Scientist: The target is a transposase from Limosilactobacillus fermentum, possibly a single domain of it. The site is mostly helical, with some loop and strand, and the binder is an antibody Fv.

Target sequence: RFHIVSMLTQAFNQVRVAVMKQFDPNTREYRALKNSWRLYLLKSTSLNYTKEYYDRHLRQKVTMAERVGIGLDLDPQLAAGYELLQGAMTAL

Starting design: VH: QVQLQESGPGLVKPSETLSLTCAVSGYSDIFGMIHGWIRQPPGKGLEWIGSILDQENTSYNPSLKSRVTISVDTSKNQFSLKLSSVTAADTAVYYCAGQDPVLRKRENWGQGTLVTVSS VL: QSVLTQPPSVSAAPGQKVTISCSGSSSNSDSSKLSWYQQLPGTAPKRLIYDVNRRTSGIPDRFSGSKSGTSATLGITGLQTGDEADYYCGTWDRRGRLVFGGGTKLEIK

This is the structural model for those sequences.
């Protein structure tokens, strides 16, 4: 329906899953990319930057923005894909 | 290539309000960035003044909190600093900066502007 | 309390290596997000390193960062006279607060 955003979302998810599969399923890196994956698809302006919560999959206190950033740090192409998706969502 | 540029009066009288604006260019959208003000008195180190995420999410240095207001004007891609009741101790180079808390490699600083508090 | 402690100065000769330490004493500081800034005389701070060990675009690889525990280290090899500057460590916390170390003056003798 939103052709460009939908295509970038699918491409981002393909990269996310591919990167996730490089990690052992019993690692925090794997869980960062597997669990709560819909957070990566939100506009960054909707991510709370100050309210902390305990993320039981990462076993640490994070904000929503930090939670997304932790996963993106695992792969440069994933971070680049996120930036591209954010740009497309902002332009629409 | 995001660019930040401070502007405002270089001379402020004691007891008045120091007012600075930071213009953001290179991107037309400043959403999703943490924007901060930092100052450096002559010959001294860097001091964080405060930061803003949005109108309801600001943080201020406790030592300055009673005198500081930071605001954002998204229609102009600008954010601003007001520091009230200034004294000679507020003489410093003032910098604006922005950082993306999600994509942490994205951080930019302005070139700085000297503000002198003098009669 | 968020405190980042740096030595006030370090010195070395051209061509040598120097390290600058930055240690934190606050539970509210996250050293994994620590940046290093270079400030040449009369100029704005320039970020060299972010996230402890990642170089900012355009920064040569003779600048490096590392950490051990709550302490971070900036390393500079192949020292040049143009490296004479003040160096700051700093960190943006999750609430947008920015904590700086006191700065380290690098003298090139």
């Amino acid at each position: 329906r939103f052709h460009i955003v939908s295509m970038l979302t699918q491409a981002f998810n393909q990269v996310r899953v591919a990167v996730m599969k490089q990690f052992d399923p019993n690692t925090r890196e794997y869980r960062a990319l597997k669990n709560s994956w819909r957070l990566y698809l939100l506009k960054s302006t909707s991510l709370n930057y100050t309210k902390e919560y305990y993320d039981r999959h990462l076993r640490q206190k994070v904000t929503m923005a930090e939670r997304v950033g932790i996963g993106l740090d695992l792969d440069p192409q994933l971070a680049a894909g996120y930036e591209l998706l954010q740009g497309a969502m902002t332009a629409l | 290539q995001v660019q930040l540029q401070e502007s405002g009066p270089g001379l402020v009288k004691p007891s008045e309000t120091l007012s600075l604006t930071c213009a953001v260019s290179g991107y037309s959208d400043i959403f999703g960035m943490i924007h901060g003000w930092i100052r450096q008195p002559p010959g001294k180190g860097l001091e964080w003044i405060g930061s803003i995420l949005d109108q309801e999410n600001t943080s201020y240095n406790p030592s300055l909190k009673s005198r500081v207001t930071i605001s954002v004007d998204t229609s102009k891609n600008q954010f601003s600093l007001k520091l009230s009741s200034v004294t000679a101790a507020d003489t410093a180079v003032y910098y604006c900066a922005g950082q993306d808390p999600v994509l942490r490699k994205r951080e930019n600083w302005g070139q700085g502007t000297l503000v002198t508090v003098s009669s | 309390q968020s405190v980042l402690t740096q030595p006030p100065s370090v010195s070395a000769a051209p061509g040598q290596k120097v390290t600058i330490s930055c240690s934190g004493s606050s539970s509210n500081s996250d050293s994994s997000k620590l940046s290093w800034y270079q400030q040449l005389p009369g100029t704005a701070p320039k970020r060299l390193i972010y996230d402890v060990n990642r170089r900012t675009s355009g920064i040569p690889d003779r600048f490096s960062g590392s950490k051990s525990g709550t302490s971070a280290t900036l390393g500079i090899t192949g020292l040049q006279t143009g490296d004479e500057a003040d160096y700051y460590c700093g960190t943006w916390d999750r609430r947008g607060r920015l904590v700086f170390g006191g700065g380290t003056k690098l003298e090139i003798k």

How do the two meet?

Colleague: All the structures and outcomes here are computed predictions, untested by experiment. Numbering is sequential along each chain; antibody residues are marked heavy or light, and the rest are the target's. In CDR-H3, heavy Val102 rests against Ala65, Val68 and Tyr82, heavy Leu103 against Ala79 and Tyr82, and heavy Pro101 against Tyr49. Basic side chains from both antibody chains pair with the target's Glu52, Glu66 and Asp73.

Scientist: What happens with heavy Gly32→Met and heavy Val102→Ser?

Colleague: The glycine, in CDR-H1, grazes Tyr49, while the valine occupies that hydrophobic patch around Val68. This mutant is predicted to be very harmful, and it has no reliable placement on the target. A small polar serine probably covers the patch poorly, though the methionine may contribute.

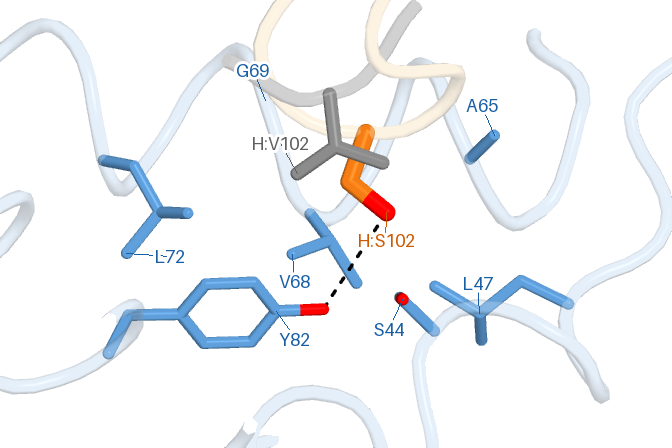
Heavy Val102→Ser near target Ala65, Val68 and Tyr82, with the old side chain gray, the new one orange and target residues blue. These views use one predicted model apiece and draw its polar contacts as dashes; the description keeps to bonds found in a majority of the models.

Scientist: And heavy Val102→Leu with light Lys33→Gln?

Colleague: The valine touches the same patch, and the lysine, in CDR-L1, forms a salt bridge with Glu66. The prediction is severely harmful, leaving the binding geometry uncertain. Leucine is hydrophobic but may be too long, and glutamine lacks the positive charge; either could be responsible.

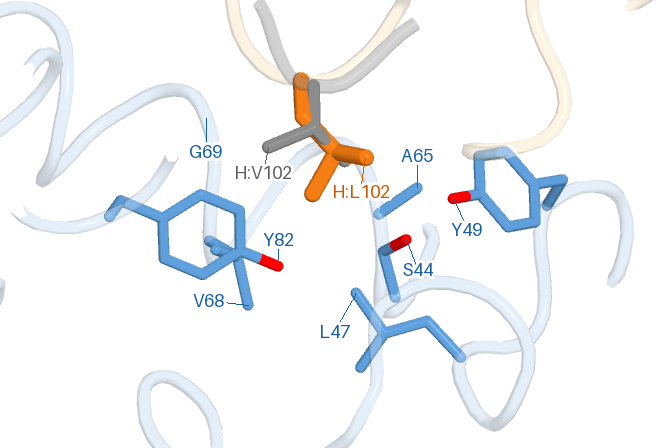
Heavy Val102→Leu beside target Ala65, Val68 and Tyr82.

Scientist: What about heavy Gly32→Glu and light Arg94→Tyr?

Colleague: The glycine skims Tyr49. The arginine, in CDR-L3, pairs with Glu52 and Glu66 and hydrogen-bonds to the Lys61 backbone. Together they are predicted to be harmless but no improvement, so the starting design stays. The antibody shifts, and the tyrosine hydrogen-bonds to Asp73 and the backbone of Gly69 and Ile70, while the glutamate hardly engages Tyr49. New contacts may offset the lost salt bridges, which include that of light Lys33.

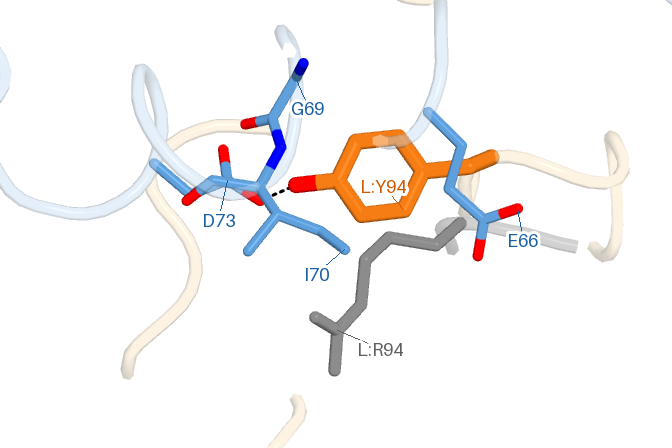
Light Arg94→Tyr with target Glu66, Gly69, Ile70 and Asp73.

Scientist: How do heavy Asn57→Tyr and light Arg95→Gln fare?

Colleague: The asparagine, in CDR-H2, hydrogen-bonds to Thr50, which the CDR-L3 arginine only brushes. This pair is predicted to be harmful. No dependable arrangement emerges, so crowding of the target loop by tyrosine is only a guess.

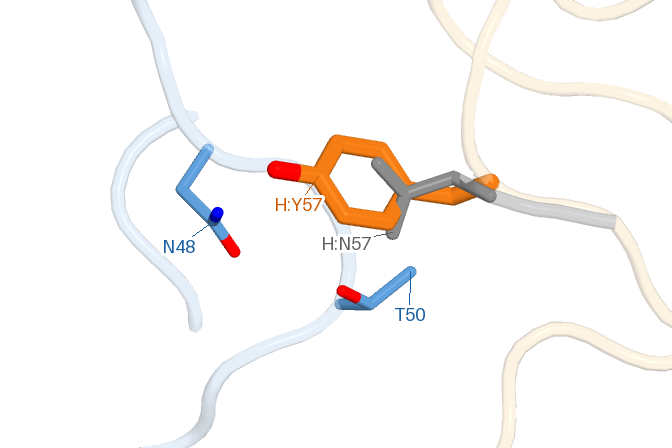
Heavy Asn57→Tyr near target Asn48 and Thr50.

Scientist: And heavy Ile30→Ser with light Trp92→Arg?

Colleague: Neither the CDR-H1 isoleucine nor the CDR-L3 tryptophan holds a consistent contact. The mutant is predicted to be helpful and becomes the best design so far, carrying both substitutions forward. The arginine forms a salt bridge with Glu66, and the serine lightly meets Gln86, Gly87 and Thr90. Heavy Asn57 gains contact with Tyr49 as heavy Pro101 loses it. Extra positive charge plausibly suits this acidic surface, but the serine's share cannot be separated.

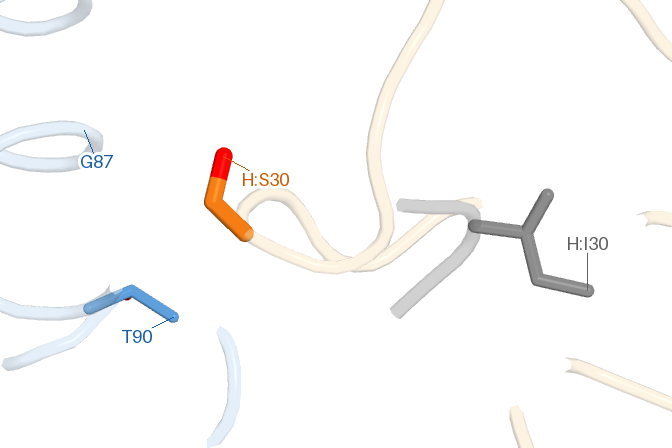
Heavy Ile30→Ser with target Gly87 and Thr90.

Scientist: On that background, what do heavy Val102→His and heavy Arg106→Asn do?

Colleague: The valine sits on its hydrophobic patch, and the arginine, also in CDR-H3, pairs with Glu83. Replacing them is predicted to be very harmful, with no trustworthy complex. Histidine may be too bulky and polar there, and asparagine cannot preserve a salt bridge.

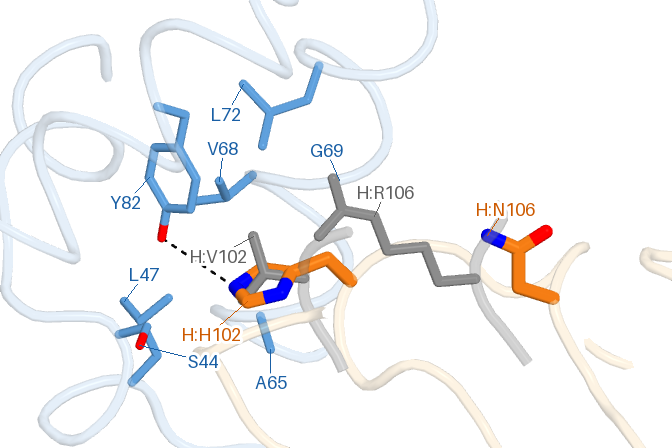
Heavy Val102→His and heavy Arg106→Asn, shown with target Ala65, Val68 and Tyr82.

Scientist: What of heavy Ser51→Pro and light Arg54→Asn?

Colleague: The CDR-H2 serine has no regular partner on the target. The CDR-L2 arginine lies against Asp73, but also near the positive Arg28. The predicted effect is neutral, and neither is kept. Both new residues stay clear of the target, while contacts around Tyr49 rearrange. Losing a contact and a repulsion together may roughly cancel.

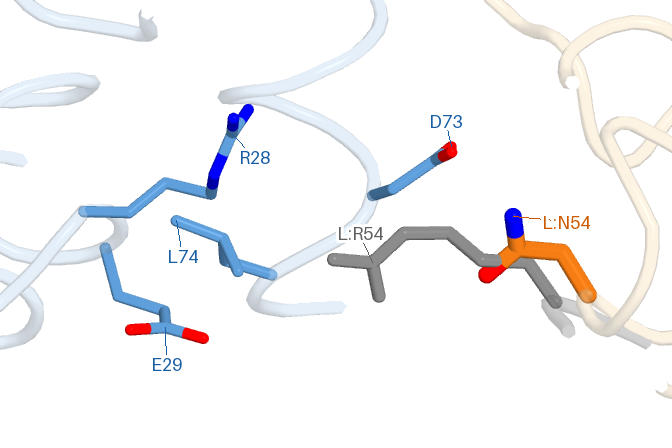
Light Arg54→Asn near target Arg28 and Asp73.

Scientist: And heavy Arg104→Gly with heavy Arg106→Gln?

Colleague: These CDR-H3 arginines form salt bridges with Asp73 and Glu83, respectively. Their joint removal is predicted to be highly harmful, and the antibody cannot be placed with any certainty. Lost charge pairing is a likely cause, and glycine may also loosen the loop.

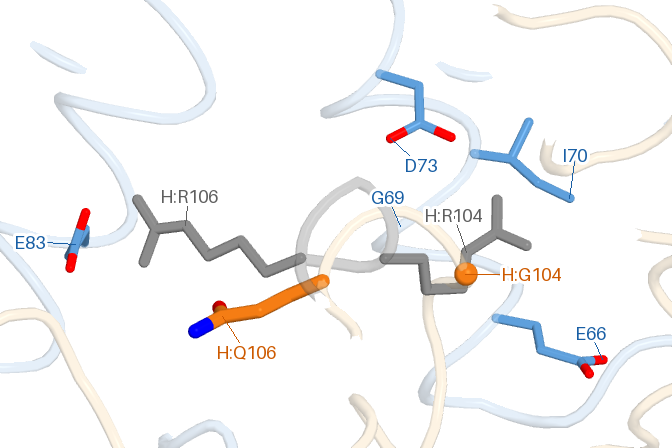
Heavy Arg104→Gly and heavy Arg106→Gln with target Asp73 and Glu83.

Scientist: How about heavy Phe31→Trp and heavy Asn57→Leu?

Colleague: The CDR-H1 phenylalanine just reaches Thr45; the asparagine lies against Tyr49 and makes a backbone hydrogen bond with it. This mutant is predicted to be harmful. Tryptophan meets Gln86 and leucine meets Thr50, but heavy Leu103 loses Leu72 and Tyr82. The new contacts may come at the expense of better hydrophobic packing in CDR-H3.

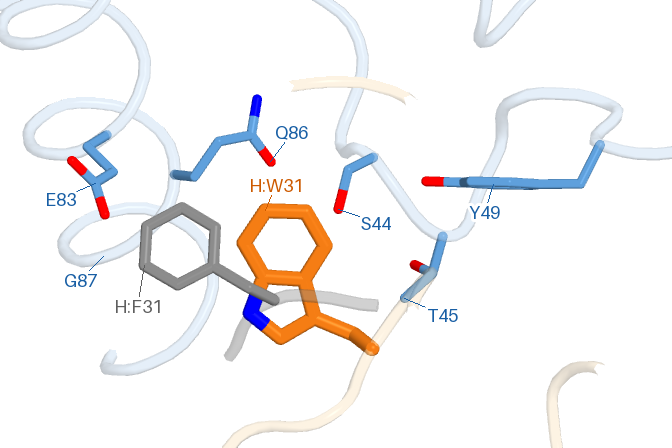
Heavy Phe31→Trp among target Thr45, Glu83 and Gln86.

Scientist: What if it is heavy Phe31→Tyr, with heavy Ser51→Thr?

Colleague: Again the phenylalanine grazes Thr45, and the serine has no stable contact. These are predicted to be harmless, without a gain, and are not retained. Tyrosine rests on Ser44, threonine stays off the target, and heavy Pro101 regains Tyr49, while heavy Asn57 and heavy Leu103 give up contacts. The exchanges seem to balance.

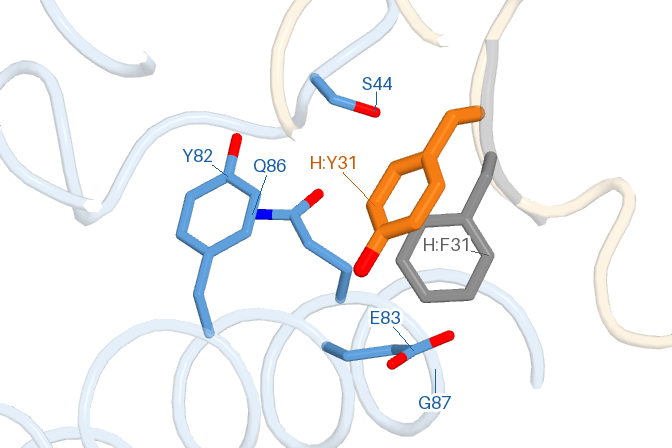
Heavy Phe31→Tyr near target Ser44, Tyr82 and Gln86.

Scientist: And heavy Arg104→Asn with light Arg54→Lys?

Colleague: Both arginines touch Asp73, the heavy one through a salt bridge. The combination is predicted to be very harmful. The antibody shifts, the asparagine finds no partner, and the lysine takes over pairing with Asp73. Heavy Arg106 also loses Glu83, and heavy Leu103 loses Ala79. Apparently a bridge from the light chain does not replace one that positions CDR-H3.

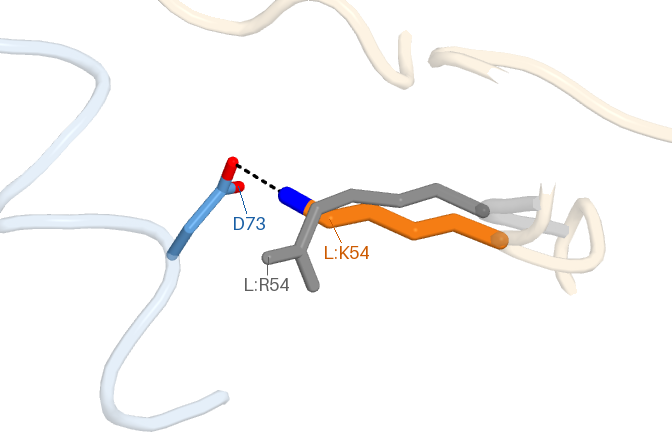
Light Arg54→Lys with target Asp73.

Scientist: What follows from heavy Leu103→Tyr and light Lys33→Asn?

Colleague: The leucine nestles against Leu72, Ala79 and Tyr82. The lysine now pairs with Glu52 and Glu66 and hydrogen-bonds to the Lys61 backbone. A strongly harmful effect is predicted, with no clear binding mode. An oversized ring, the missing charge or both could explain it.

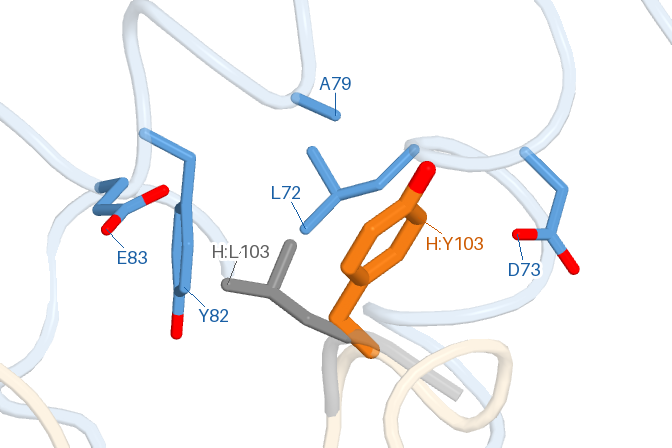
Heavy Leu103→Tyr beside target Leu72, Ala79 and Tyr82.

Scientist: And heavy Asn57→Ser with light Lys33→Arg?

Colleague: The asparagine contacts Tyr49, and the lysine bridges Glu52 and Glu66. This mutant is predicted to be helpful, so both substitutions join the best design so far. Arginine keeps those salt bridges, serine makes no lasting contact, and heavy Pro101 returns to Tyr49. Arginine's broad charged group may span the glutamates better, or the small serine may let the loops settle.

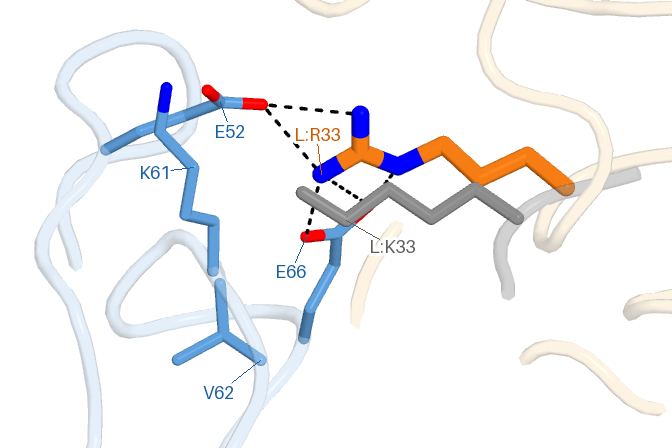
Light Lys33→Arg with target Glu52, Lys61 and Glu66.

Scientist: From there, what about heavy Leu53→His and heavy Arg104→Tyr?

Colleague: The CDR-H2 leucine has no consistent contact at this stage, while the arginine pairs with Asp73. The pair is predicted to be harmful. Histidine reaches Thr45 and Tyr49, but tyrosine does not engage the target, and light Arg33 loses its bridge to Glu52. This again suggests that heavy position 104 needs its charge.

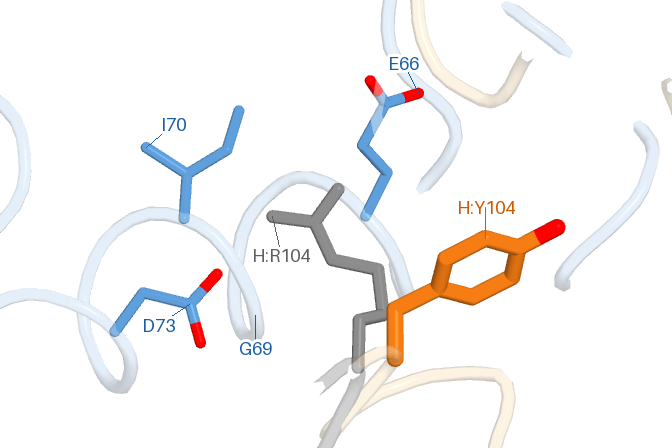
Heavy Arg104→Tyr near target Ile70 and Asp73.

Scientist: How do heavy Met33→Trp and light Arg54→Glu compare?

Colleague: The CDR-H1 methionine has no firm contact, and the arginine lies against Asp73. The mutant is predicted to be harmless, and the best design so far stands. Tryptophan gains no contact, while glutamate puts negative charge near Asp73. The contacts do not explain why that repulsion is tolerated.

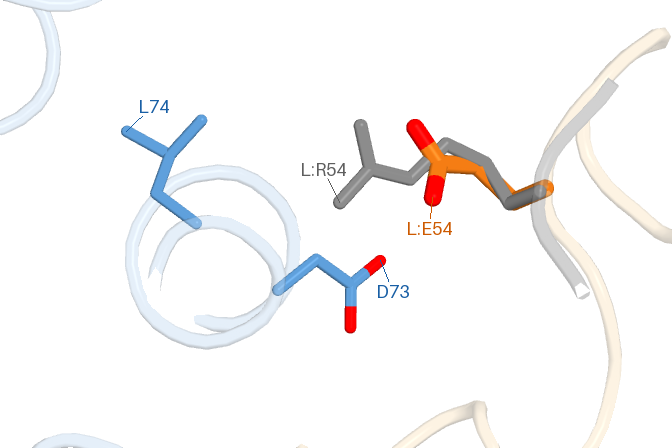
Light Arg54→Glu beside target Asp73 and Leu74.

Scientist: And heavy Met33→Leu with light Arg33→Glu?

Colleague: The methionine is still unengaged, whereas the arginine pairs with Glu52 and Glu66. Here the prediction is harmful. Neither new residue keeps contact with the target. Reversing a charge that faces glutamates is the likelier cause, although the leucine is not examined alone.

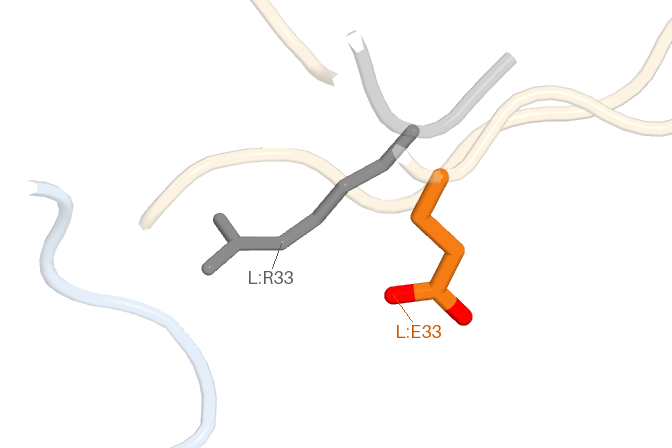
Light Arg33→Glu, with the old binder overlaid on the new pose.

Scientist: What about heavy Asp29→Lys and light Ser32→Asp?

Colleague: The CDR-H1 aspartate brushes Gly87, and the CDR-L1 serine has no regular contact. These substitutions are predicted to be helpful, and both are kept. Lysine only skims Thr45 and Thr90, and the new aspartate finds no partner, so direct contacts explain little. Light Asp51 no longer sits close to the target's Asp73, which may relieve repulsion.

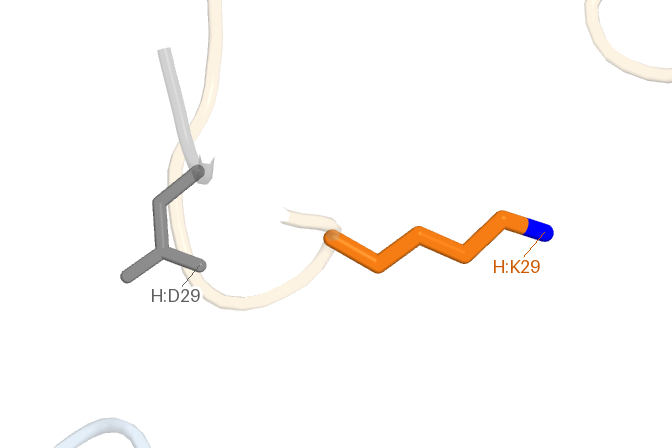
Heavy Asp29→Lys, with the old binder overlaid on the new pose.

Scientist: Which design comes out best overall?

Colleague: It is the one that this mutant gives: VH: QVQLQESGPGLVKPSETLSLTCAVSGYSKSFGMIHGWIRQPPGKGLEWIGSILDQESTSYNPSLKSRVTISVDTSKNQFSLKLSSVTAADTAVYYCAGQDPVLRKRENWGQGTLVTVSS VL: QSVLTQPPSVSAAPGQKVTISCSGSSSNSDSDRLSWYQQLPGTAPKRLIYDVNRRTSGIPDRFSGSKSGTSATLGITGLQTGDEADYYCGTRDRRGRLVFGGGTKLEIK

It carries heavy Asp29→Lys, Ile30→Ser and Asn57→Ser, with light Ser32→Asp, Lys33→Arg and Trp92→Arg. It is predicted to be far better than the start, and its interface is modelled with confidence.

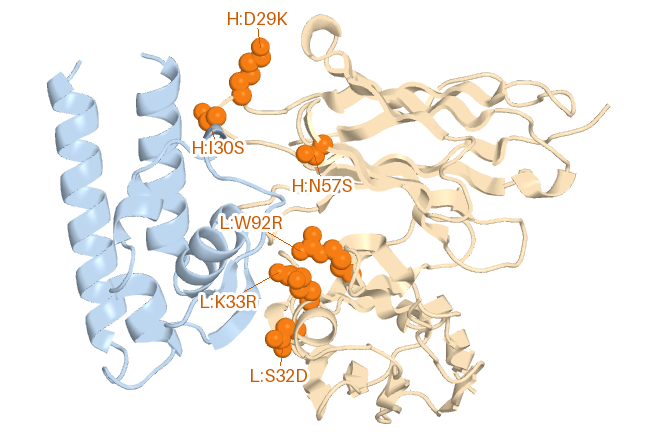
The whole final complex, with the target pale blue, the binder pale orange and side chains that differ from the start as orange spheres.

Scientist: So what does this target want from a binder?

Colleague: The predictions favor a snug hydrophobic center flanked by well-placed positive charges. Compact heavy Val102 fits Ala65, Val68 and Tyr82. Heavy Arg104 pairs with Asp73, heavy Arg106 with Glu83, and light Arg33 with Glu52 and Glu66.

Around these, nonpolar heavy Leu53 and heavy Pro101 cover Tyr49, heavy Leu103 lies against Glu83, and aromatic heavy Phe31 meets Ser44, Tyr82, Glu83 and Gln86. Hydrogen bonds link heavy Ser30 to Thr90, the heavy Gly32 backbone to Tyr49, and light Tyr50 to Asp73. A small polar residue appears to suit heavy position 57, while light position 54 tolerates even a reversed charge.

The predictions argue against enlarging heavy Val102 or making it polar, putting a ring at heavy position 103, or removing positive charge from heavy positions 104 and 106 or light position 33. Because every mutant combines substitutions, each of these preferences remains an inference.